Researcher: The target is a GTP pyrophosphokinase from Bacillota, possibly just one domain: MSKMETEIEKIVAILHDVVEDTDTTFEDLKNMGFSMEVLSTLECLTRGEEEDYFHYIGRIKVNPLAIKVKLADLEHNMDFRRIKDITDEDIIKRTRKYKQAWDELKSSI

The starting binder is a nanobody: EVQLVESGGGLVQAGESLRLSCAASGSISDFDLLGWYRQPPGKQREGVAAIFIGDLISYAESVKGRFAISKANAKNTVYLQMNSLRPEDTAVYYCKVTMGKRSYWGQGTQVTVSS

Predicted structure:
Amino acid sequence: MSKMETEIEKIVAILHDVVEDTDTTFEDLKNMGFSMEVLSTLECLTRGEEEDYFHYIGRIKVNPLAIKVKLADLEHNMDFRRIKDITDEDIIKRTRKYKQAWDELKSSI
Amino acid sequence: EVQLVESGGGLVQAGESLRLSCAASGSISDFDLLGWYRQPPGKQREGVAAIFIGDLISYAESVKGRFAISKANAKNTVYLQMNSLRPEDTAVYYCKVTMGKRSYWGQGTQVTVSS
């Protein structure tokens, strides 16, 4: 479990950040020799442009590795100390959203 | 702004080797992705090899074990060593460097592998 899943989790996290933060797309990565487990997990973690956030969370629920990666991502996003000029209203709104997503993902494991 | 210049393409026989180089006009040490892509005749451009941030390296299945991507940060250069070349490796090969939301492409170098 831990060593191999940890390496796959690292790979998926790197690729997720690349897809989210750069102009590299999931299609660009499909033929780059990653395992089907990596690619299917990354696809689950890739939110569509018009996709409702909680529909997206619902898709993640079917993939245990995607759940683990998303829970780590949510934990990071709930660290509001990193966000400059964030207001109390923003904190309340984001906490509600992320806690709901967390609860939904936790209930499926 | 980064400009990329590929070199090292040419005509070779099947089974032979080529080494492609991609010289960048600026530093590539802060890359998110350094990659080689290729466009076979009449087909869409496809990924061949990449180095991602954190030194994660990937290869297309069709080139695994035959091609090797590397970089020399001191020279701002990305390399593709292509061994055991096959006619289906014939393509225009492009270098790509991605830093944040900006991607830079070279103009491409032709590789032709005859049987």

Where do they meet?

Modeller: On a helix-and-loop patch of the target, with hydrophobic I11, I14, L15, V18, L29, M32 and F34 beside a polar stretch from E20 to T24. The binder's CDR2 covers the hydrophobic part, and CDR3 faces the polar one. Numbering is sequential along each chain, with no antibody scheme. Every structure and binding effect here is computed, not measured. Each mutant is made from, and compared with, the template, meaning the best design so far.

Researcher: Take L to M at position 33, I to L at position 53 and M to R at position 99. Does the binder gain or lose affinity?

Modeller: It loses a great deal of predicted affinity. Binder L33 only grazes target T24, I53 grazes target I14, and M99 has no steady partner. The mutant has no reliable placement, and no single substitution can be blamed.

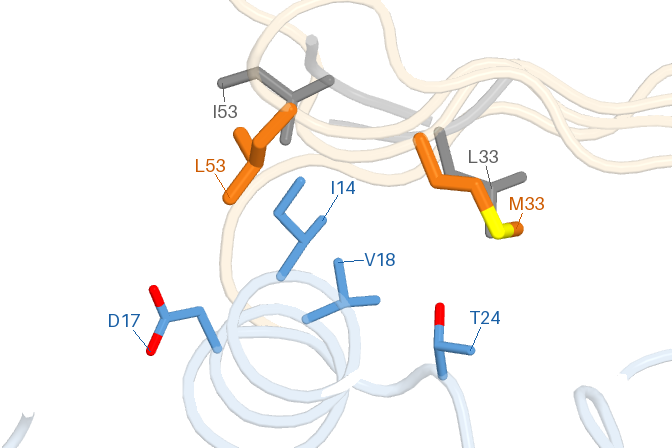
Binder L to M at position 33 and I to L at position 53 near target I14, D17, V18 and T24, with old side chains gray, new ones orange and target residues blue. Only one of the repeated predictions is pictured each time, with dashes for its possible hydrogen bonds; only those that persist from model to model count as bonds in the text.

Researcher: Is binding lost with F to L at position 52?

Modeller: Yes, predicted binding declines sharply. This CDR2 ring lies against target L15, V18, L29 and F34. Leucine is hydrophobic but smaller, probably too small to fill that space, and the pose becomes uncertain.

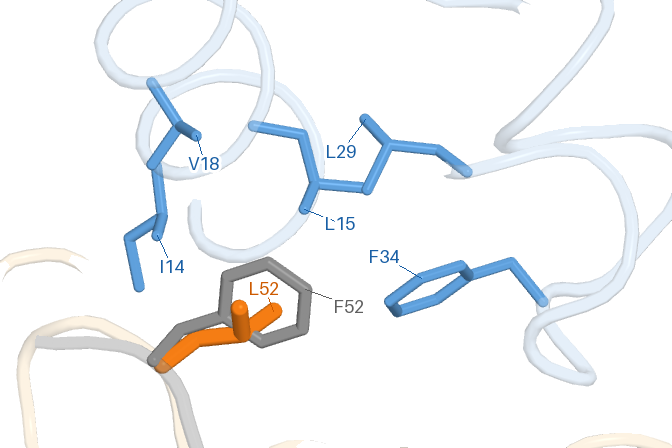
F to L at position 52, overlaid on the template's pose, near target L15, V18, L29 and F34.

Researcher: Is binding better with A to K at position 50, T to I at position 98 and S to D at position 103?

Modeller: No, it is predicted to be worse, with no dependable pose. In the template, A50 skims target M32, T98 touches target T22, and S103 hydrogen-bonds to target D23. An aspartate might repel D23, but that substitution isn't isolated.

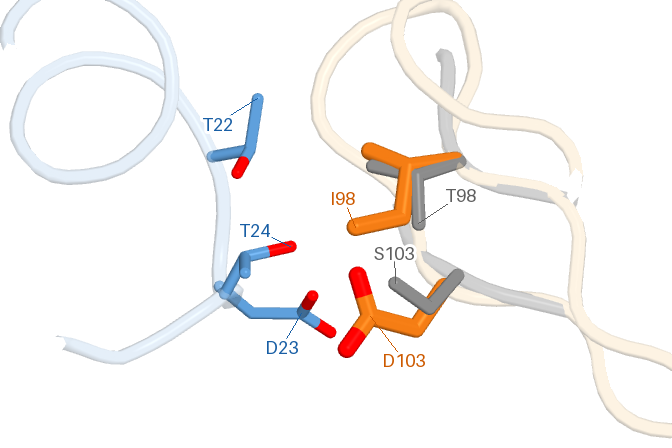
T to I at position 98 and S to D at position 103, overlaid near target T22, D23 and T24.

Researcher: Would K to I at position 101 strengthen the grip?

Modeller: No, the modelled grip weakens greatly, and the docking becomes unclear. In CDR3, K101 hydrogen-bonds to the backbone of target E20 and rests against D21 and T22. Isoleucine has no side-chain donor and no positive charge for this acidic stretch, which may explain the loss.

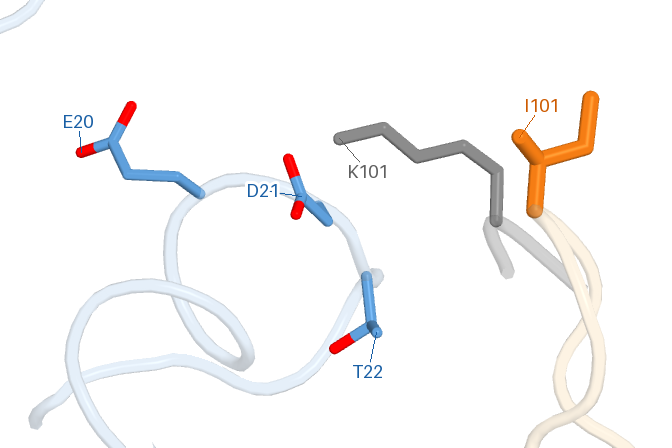
K to I at position 101, overlaid near target E20, D21 and T22.

Researcher: Your verdict on L to R at position 33: tighter, looser or the same?

Modeller: Much looser, by prediction, with no settled pose. The CDR1 leucine only brushes target T24, so lost contact explains little. A long, charged side chain may fit poorly near target V18 and L29.

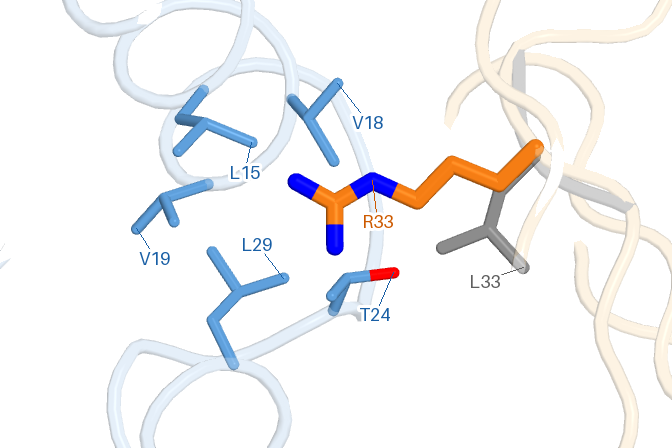
L to R at position 33, overlaid near target V18, T24 and L29.

Researcher: Does A to L at position 50 gain or lose affinity?

Modeller: It gains predicted affinity and becomes the template. Alanine hardly reaches target M32, whereas leucine settles against it. The added hydrophobic contact from CDR2 apparently outweighs the loss of binder S58's hydrogen bond to the M32 backbone.

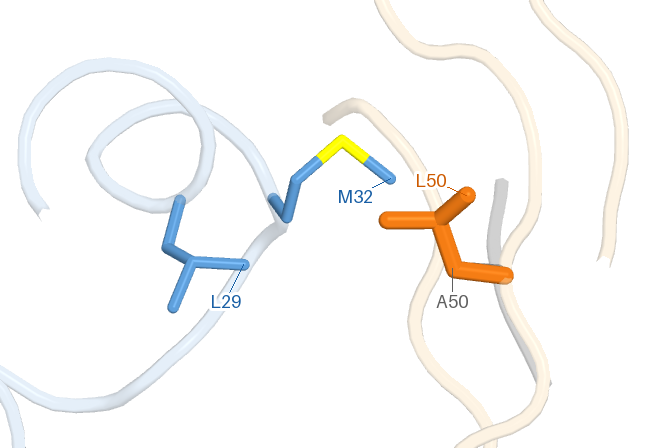
A to L at position 50, near target L29 and M32.

Researcher: Is binding lost with F to Y at position 52, S to H at position 58 and G to S at position 100?

Modeller: Yes, predicted binding falls steeply, leaving no trustworthy pose. Tyrosine could push a hydroxyl into F52's hydrophobic site, and histidine could crowd target M32 and F34, which S58 touches. G100 merely skirts target D21 to D23. The effects can't be separated.

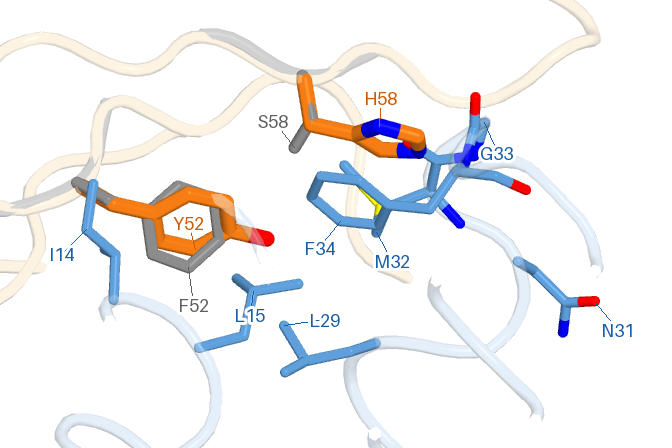
F to Y at position 52 and S to H at position 58, overlaid near target L15, L29, M32 and F34.

Researcher: Does the binder do better with L to I at position 33?

Modeller: No, predicted binding is about the same, so the template keeps leucine. Here L33 leans on target T24, while isoleucine leans on target V18. Trading one contact for another suggests that either medium-sized hydrophobic residue suits this spot.

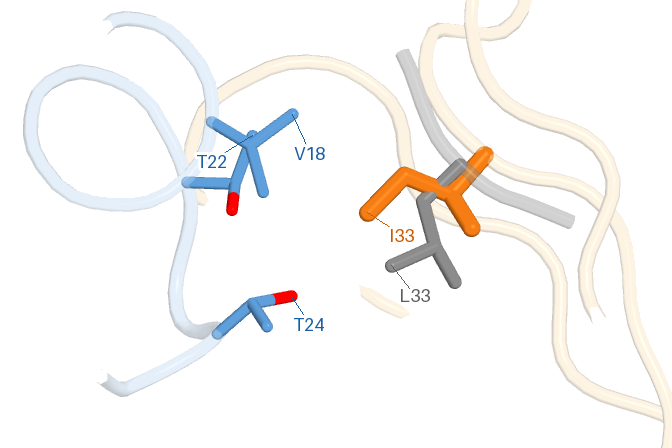
L to I at position 33, near target V18, T22 and T24.

Researcher: Would L to R at position 50, L to Y at position 56 and Y to R at position 59 strengthen the grip?

Modeller: No, the computed grip is far weaker, and the placement is doubtful. L50 covers target M32, L56 nestles against target I11, I14 and F34, and Y59 lightly touches target M32 and G33. Added charge and bulk may jointly disrupt this hydrophobic face.

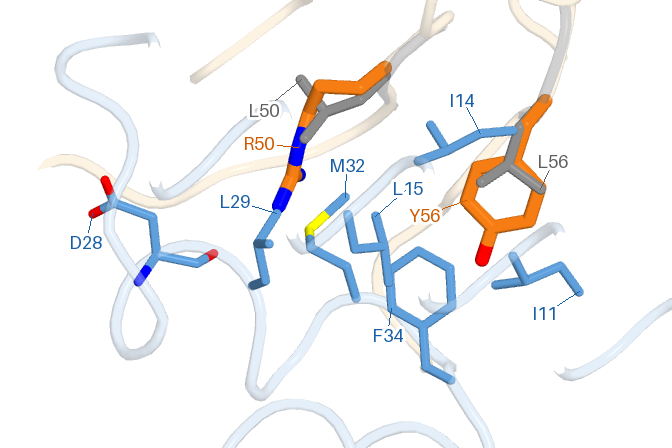
L to R at position 50 and L to Y at position 56, overlaid near target I11, I14, M32 and F34.

Researcher: Tighter, looser or the same with S to Y at position 103?

Modeller: Much looser in the prediction, without a credible pose. The small CDR3 serine hydrogen-bonds to target D23. Tyrosine also has a hydroxyl, but on a large ring that may not fit.

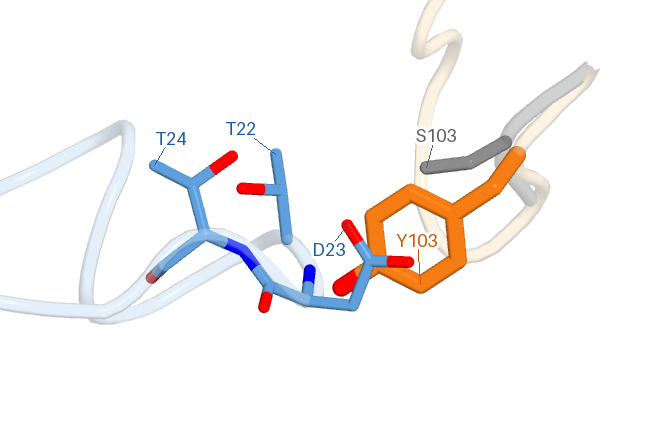
S to Y at position 103, overlaid near target T22, D23 and T24.

Researcher: Does D to H at position 32 gain or lose affinity?

Modeller: It gains affinity in the model and is carried forward. Both CDR1 side chains touch target T22, so the contacts don't explain it. Removing a negative charge near target D21 plausibly eases repulsion.

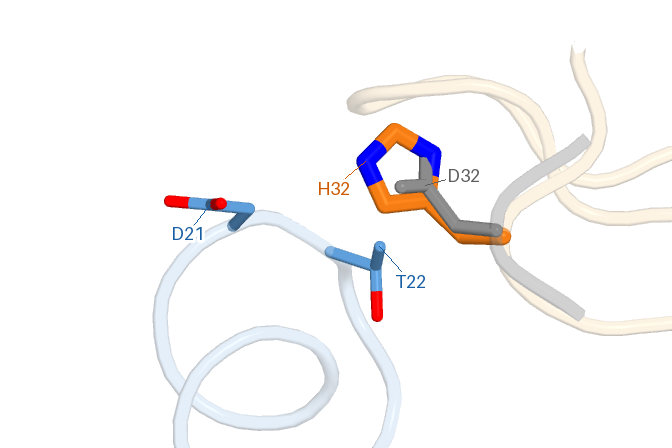
D to H at position 32, near target D21 and T22.

Researcher: Is binding lost with L to R at position 50 alone?

Modeller: Yes, predicted binding declines. Arginine still lies against target M32, as leucine does, but its charged tip is presumably a poorer neighbour for methionine. Reaching M32 seems insufficient without matching its chemistry.

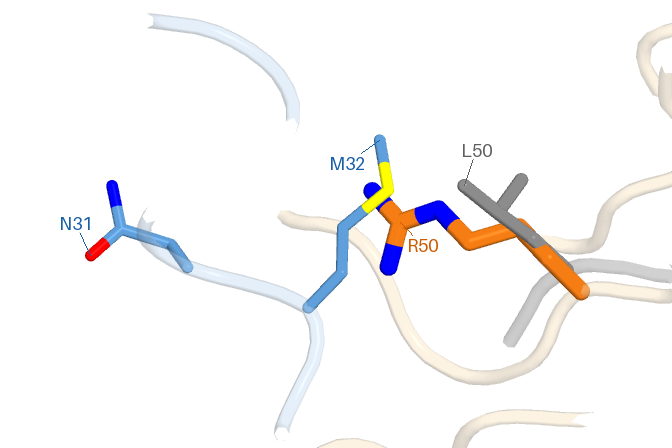
L to R at position 50, near target N31 and M32.

Researcher: Is binding better with L to T at position 56?

Modeller: No, it is predicted to be far worse, and the pose is unresolved. The CDR2 leucine sits against target I11, I14 and F34. Shorter, more polar threonine probably cannot cover that hydrophobic surface.

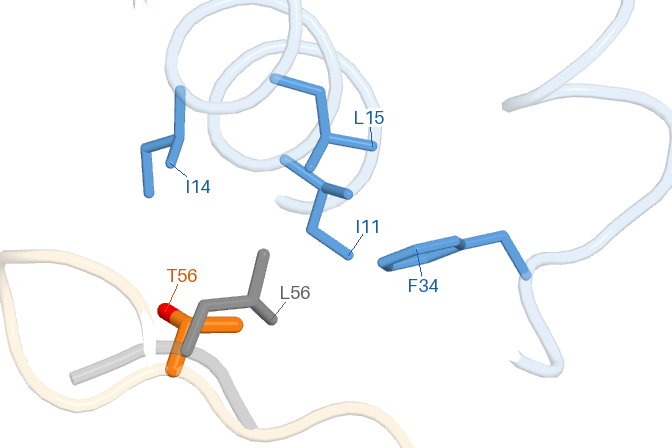
L to T at position 56, overlaid near target I11, I14, L15 and F34.

Researcher: Would F to L at position 52 strengthen the current template's grip?

Modeller: No, the predicted grip is again much weaker. This time the contacts are visible: leucine keeps target L15 and F34 but loses V18 and L29. That supports the idea that phenylalanine's breadth is needed to span the site.

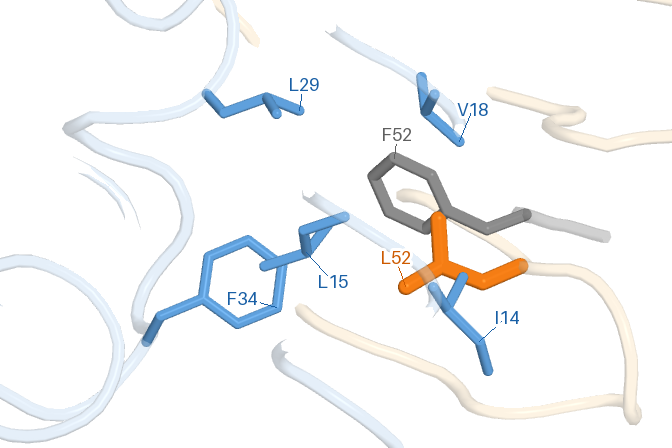
F to L at position 52, near target L15, V18, L29 and F34.

Researcher: Your verdict on I to R at position 53, S to G at position 58 and T to A at position 98?

Modeller: Tighter, as computed, and all three enter the template. R53 grazes target I14 much as isoleucine does, G58 retains only faint contact with target M32 and F34, and A98 still touches target T22. The new contacts arise elsewhere: binder H32 meets target D21, binder Y59 forms a backbone-to-backbone hydrogen bond with target M32, and binder K96 hydrogen-bonds to target T24. Smaller side chains may allow a closer approach, but no substitution earns individual credit.

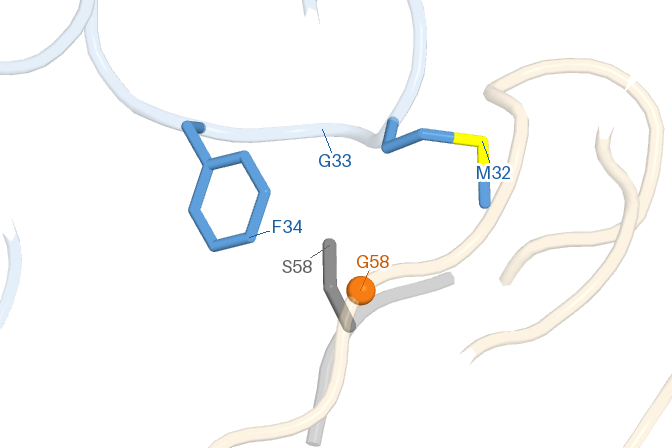
S to G at position 58, near target M32, G33 and F34.

Researcher: Does S to A at position 103 gain or lose affinity?

Modeller: Neither; predicted affinity is roughly conserved, and serine stays. Alanine gives up the hydrogen bond to target D23 and scarcely touches it. That bond seems dispensable, so tyrosine's problem is more likely its bulk.

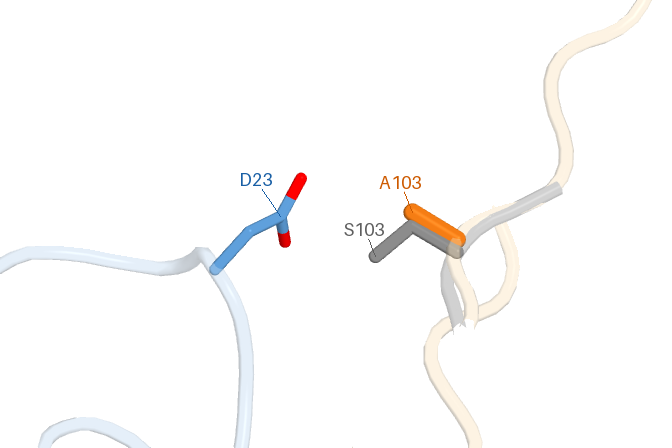
S to A at position 103, near target D23.

Researcher: Is binding lost with H to D at position 32, R to I at position 53 and A to T at position 98?

Modeller: Yes, modelled binding declines. These reversions keep the contacts with target T22 and I14, but D32 misses target D21. Binder K96 loses its salt bridge to target D23 and its hydrogen bond to T24. Binder K101 trades its backbone bond with target D21 for contact and a hydrogen bond with T22. The polar network rearranges, though no one reversion is shown to be responsible.

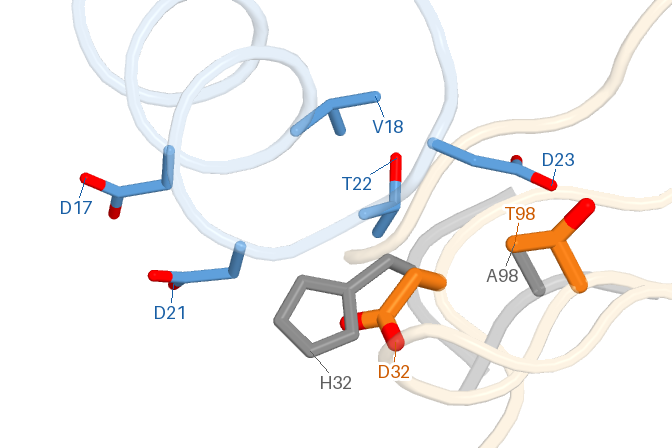
H to D at position 32 and A to T at position 98, near target D21, T22 and D23.

Researcher: Is binding better with R to I at position 53, G to L at position 58 and K to T at position 101?

Modeller: No, it is expected to be far worse, with no convincing pose. R53 has little contact to lose, but leucine may crowd target M32 and F34, and threonine may not reproduce K101's bonding to the backbone of target E20 and D21. Their contributions remain entangled.

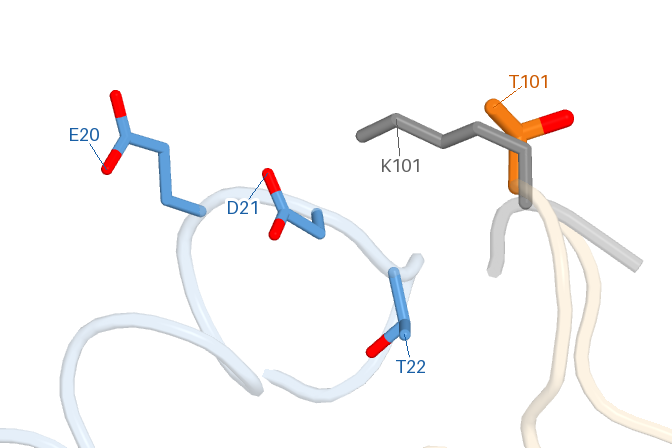
K to T at position 101, near target E20, D21 and T22.

Researcher: Would G to I at position 58, Y to F at position 59 and K to N at position 96 strengthen the grip?

Modeller: No, the predicted grip weakens severely, and the arrangement is uncertain. Asparagine cannot form K96's salt bridge with target D23, and isoleucine adds bulk beside target M32 and F34. Y59 bonds to target M32 and G33 through its backbone, which phenylalanine could in principle preserve. The cause isn't isolated.

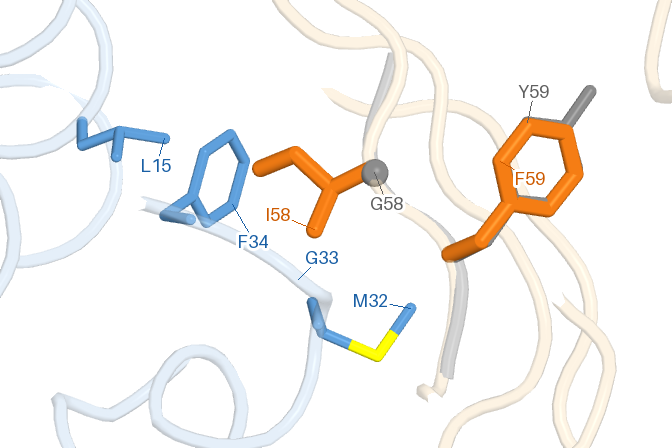
G to I at position 58 and Y to F at position 59, overlaid near target M32, G33 and F34.

Researcher: Which design comes out best?

Modeller: The template carrying H32, L50, R53, G58 and A98. Its predicted binding is far better than the starting binder's, with moderate confidence in the interface. Its sequence is: EVQLVESGGGLVQAGESLRLSCAASGSISDFHLLGWYRQPPGKQREGVALIFRGDLIGYAESVKGRFAISKANAKNTVYLQMNSLRPEDTAVYYCKVAMGKRSYWGQGTQVTVSS

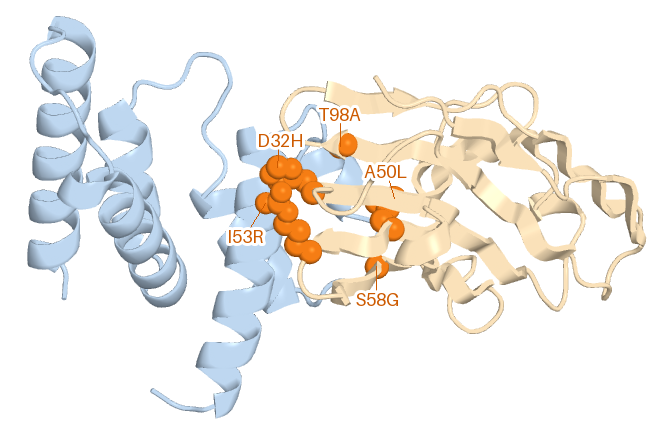
The final complex, with the target pale blue, the binder pale orange and side chains that differ from the start as orange spheres.

Researcher: What does this target want from a binder?

Modeller: The predictions favor a well-filled hydrophobic face: the broad ring of binder F52 against target L15, V18, L29 and F34, L56 against target I11 and I14, and L50 against target M32. Binder position 33 accepts leucine or isoleucine. Binder Y59 adds backbone hydrogen bonds to target M32 and G33.

Along the target's acidic stretch, they favor lysine at binder position 101, histidine over aspartate at 32, and a small residue at 103. Binder K96 pairs with target D23, although it is never changed alone. R53, G58 and A98 are supported only as a group.

They disfavor shrinking binder position 52 or 56, arginine at 33 or 50, isoleucine at 101, and a bulky ring at 103.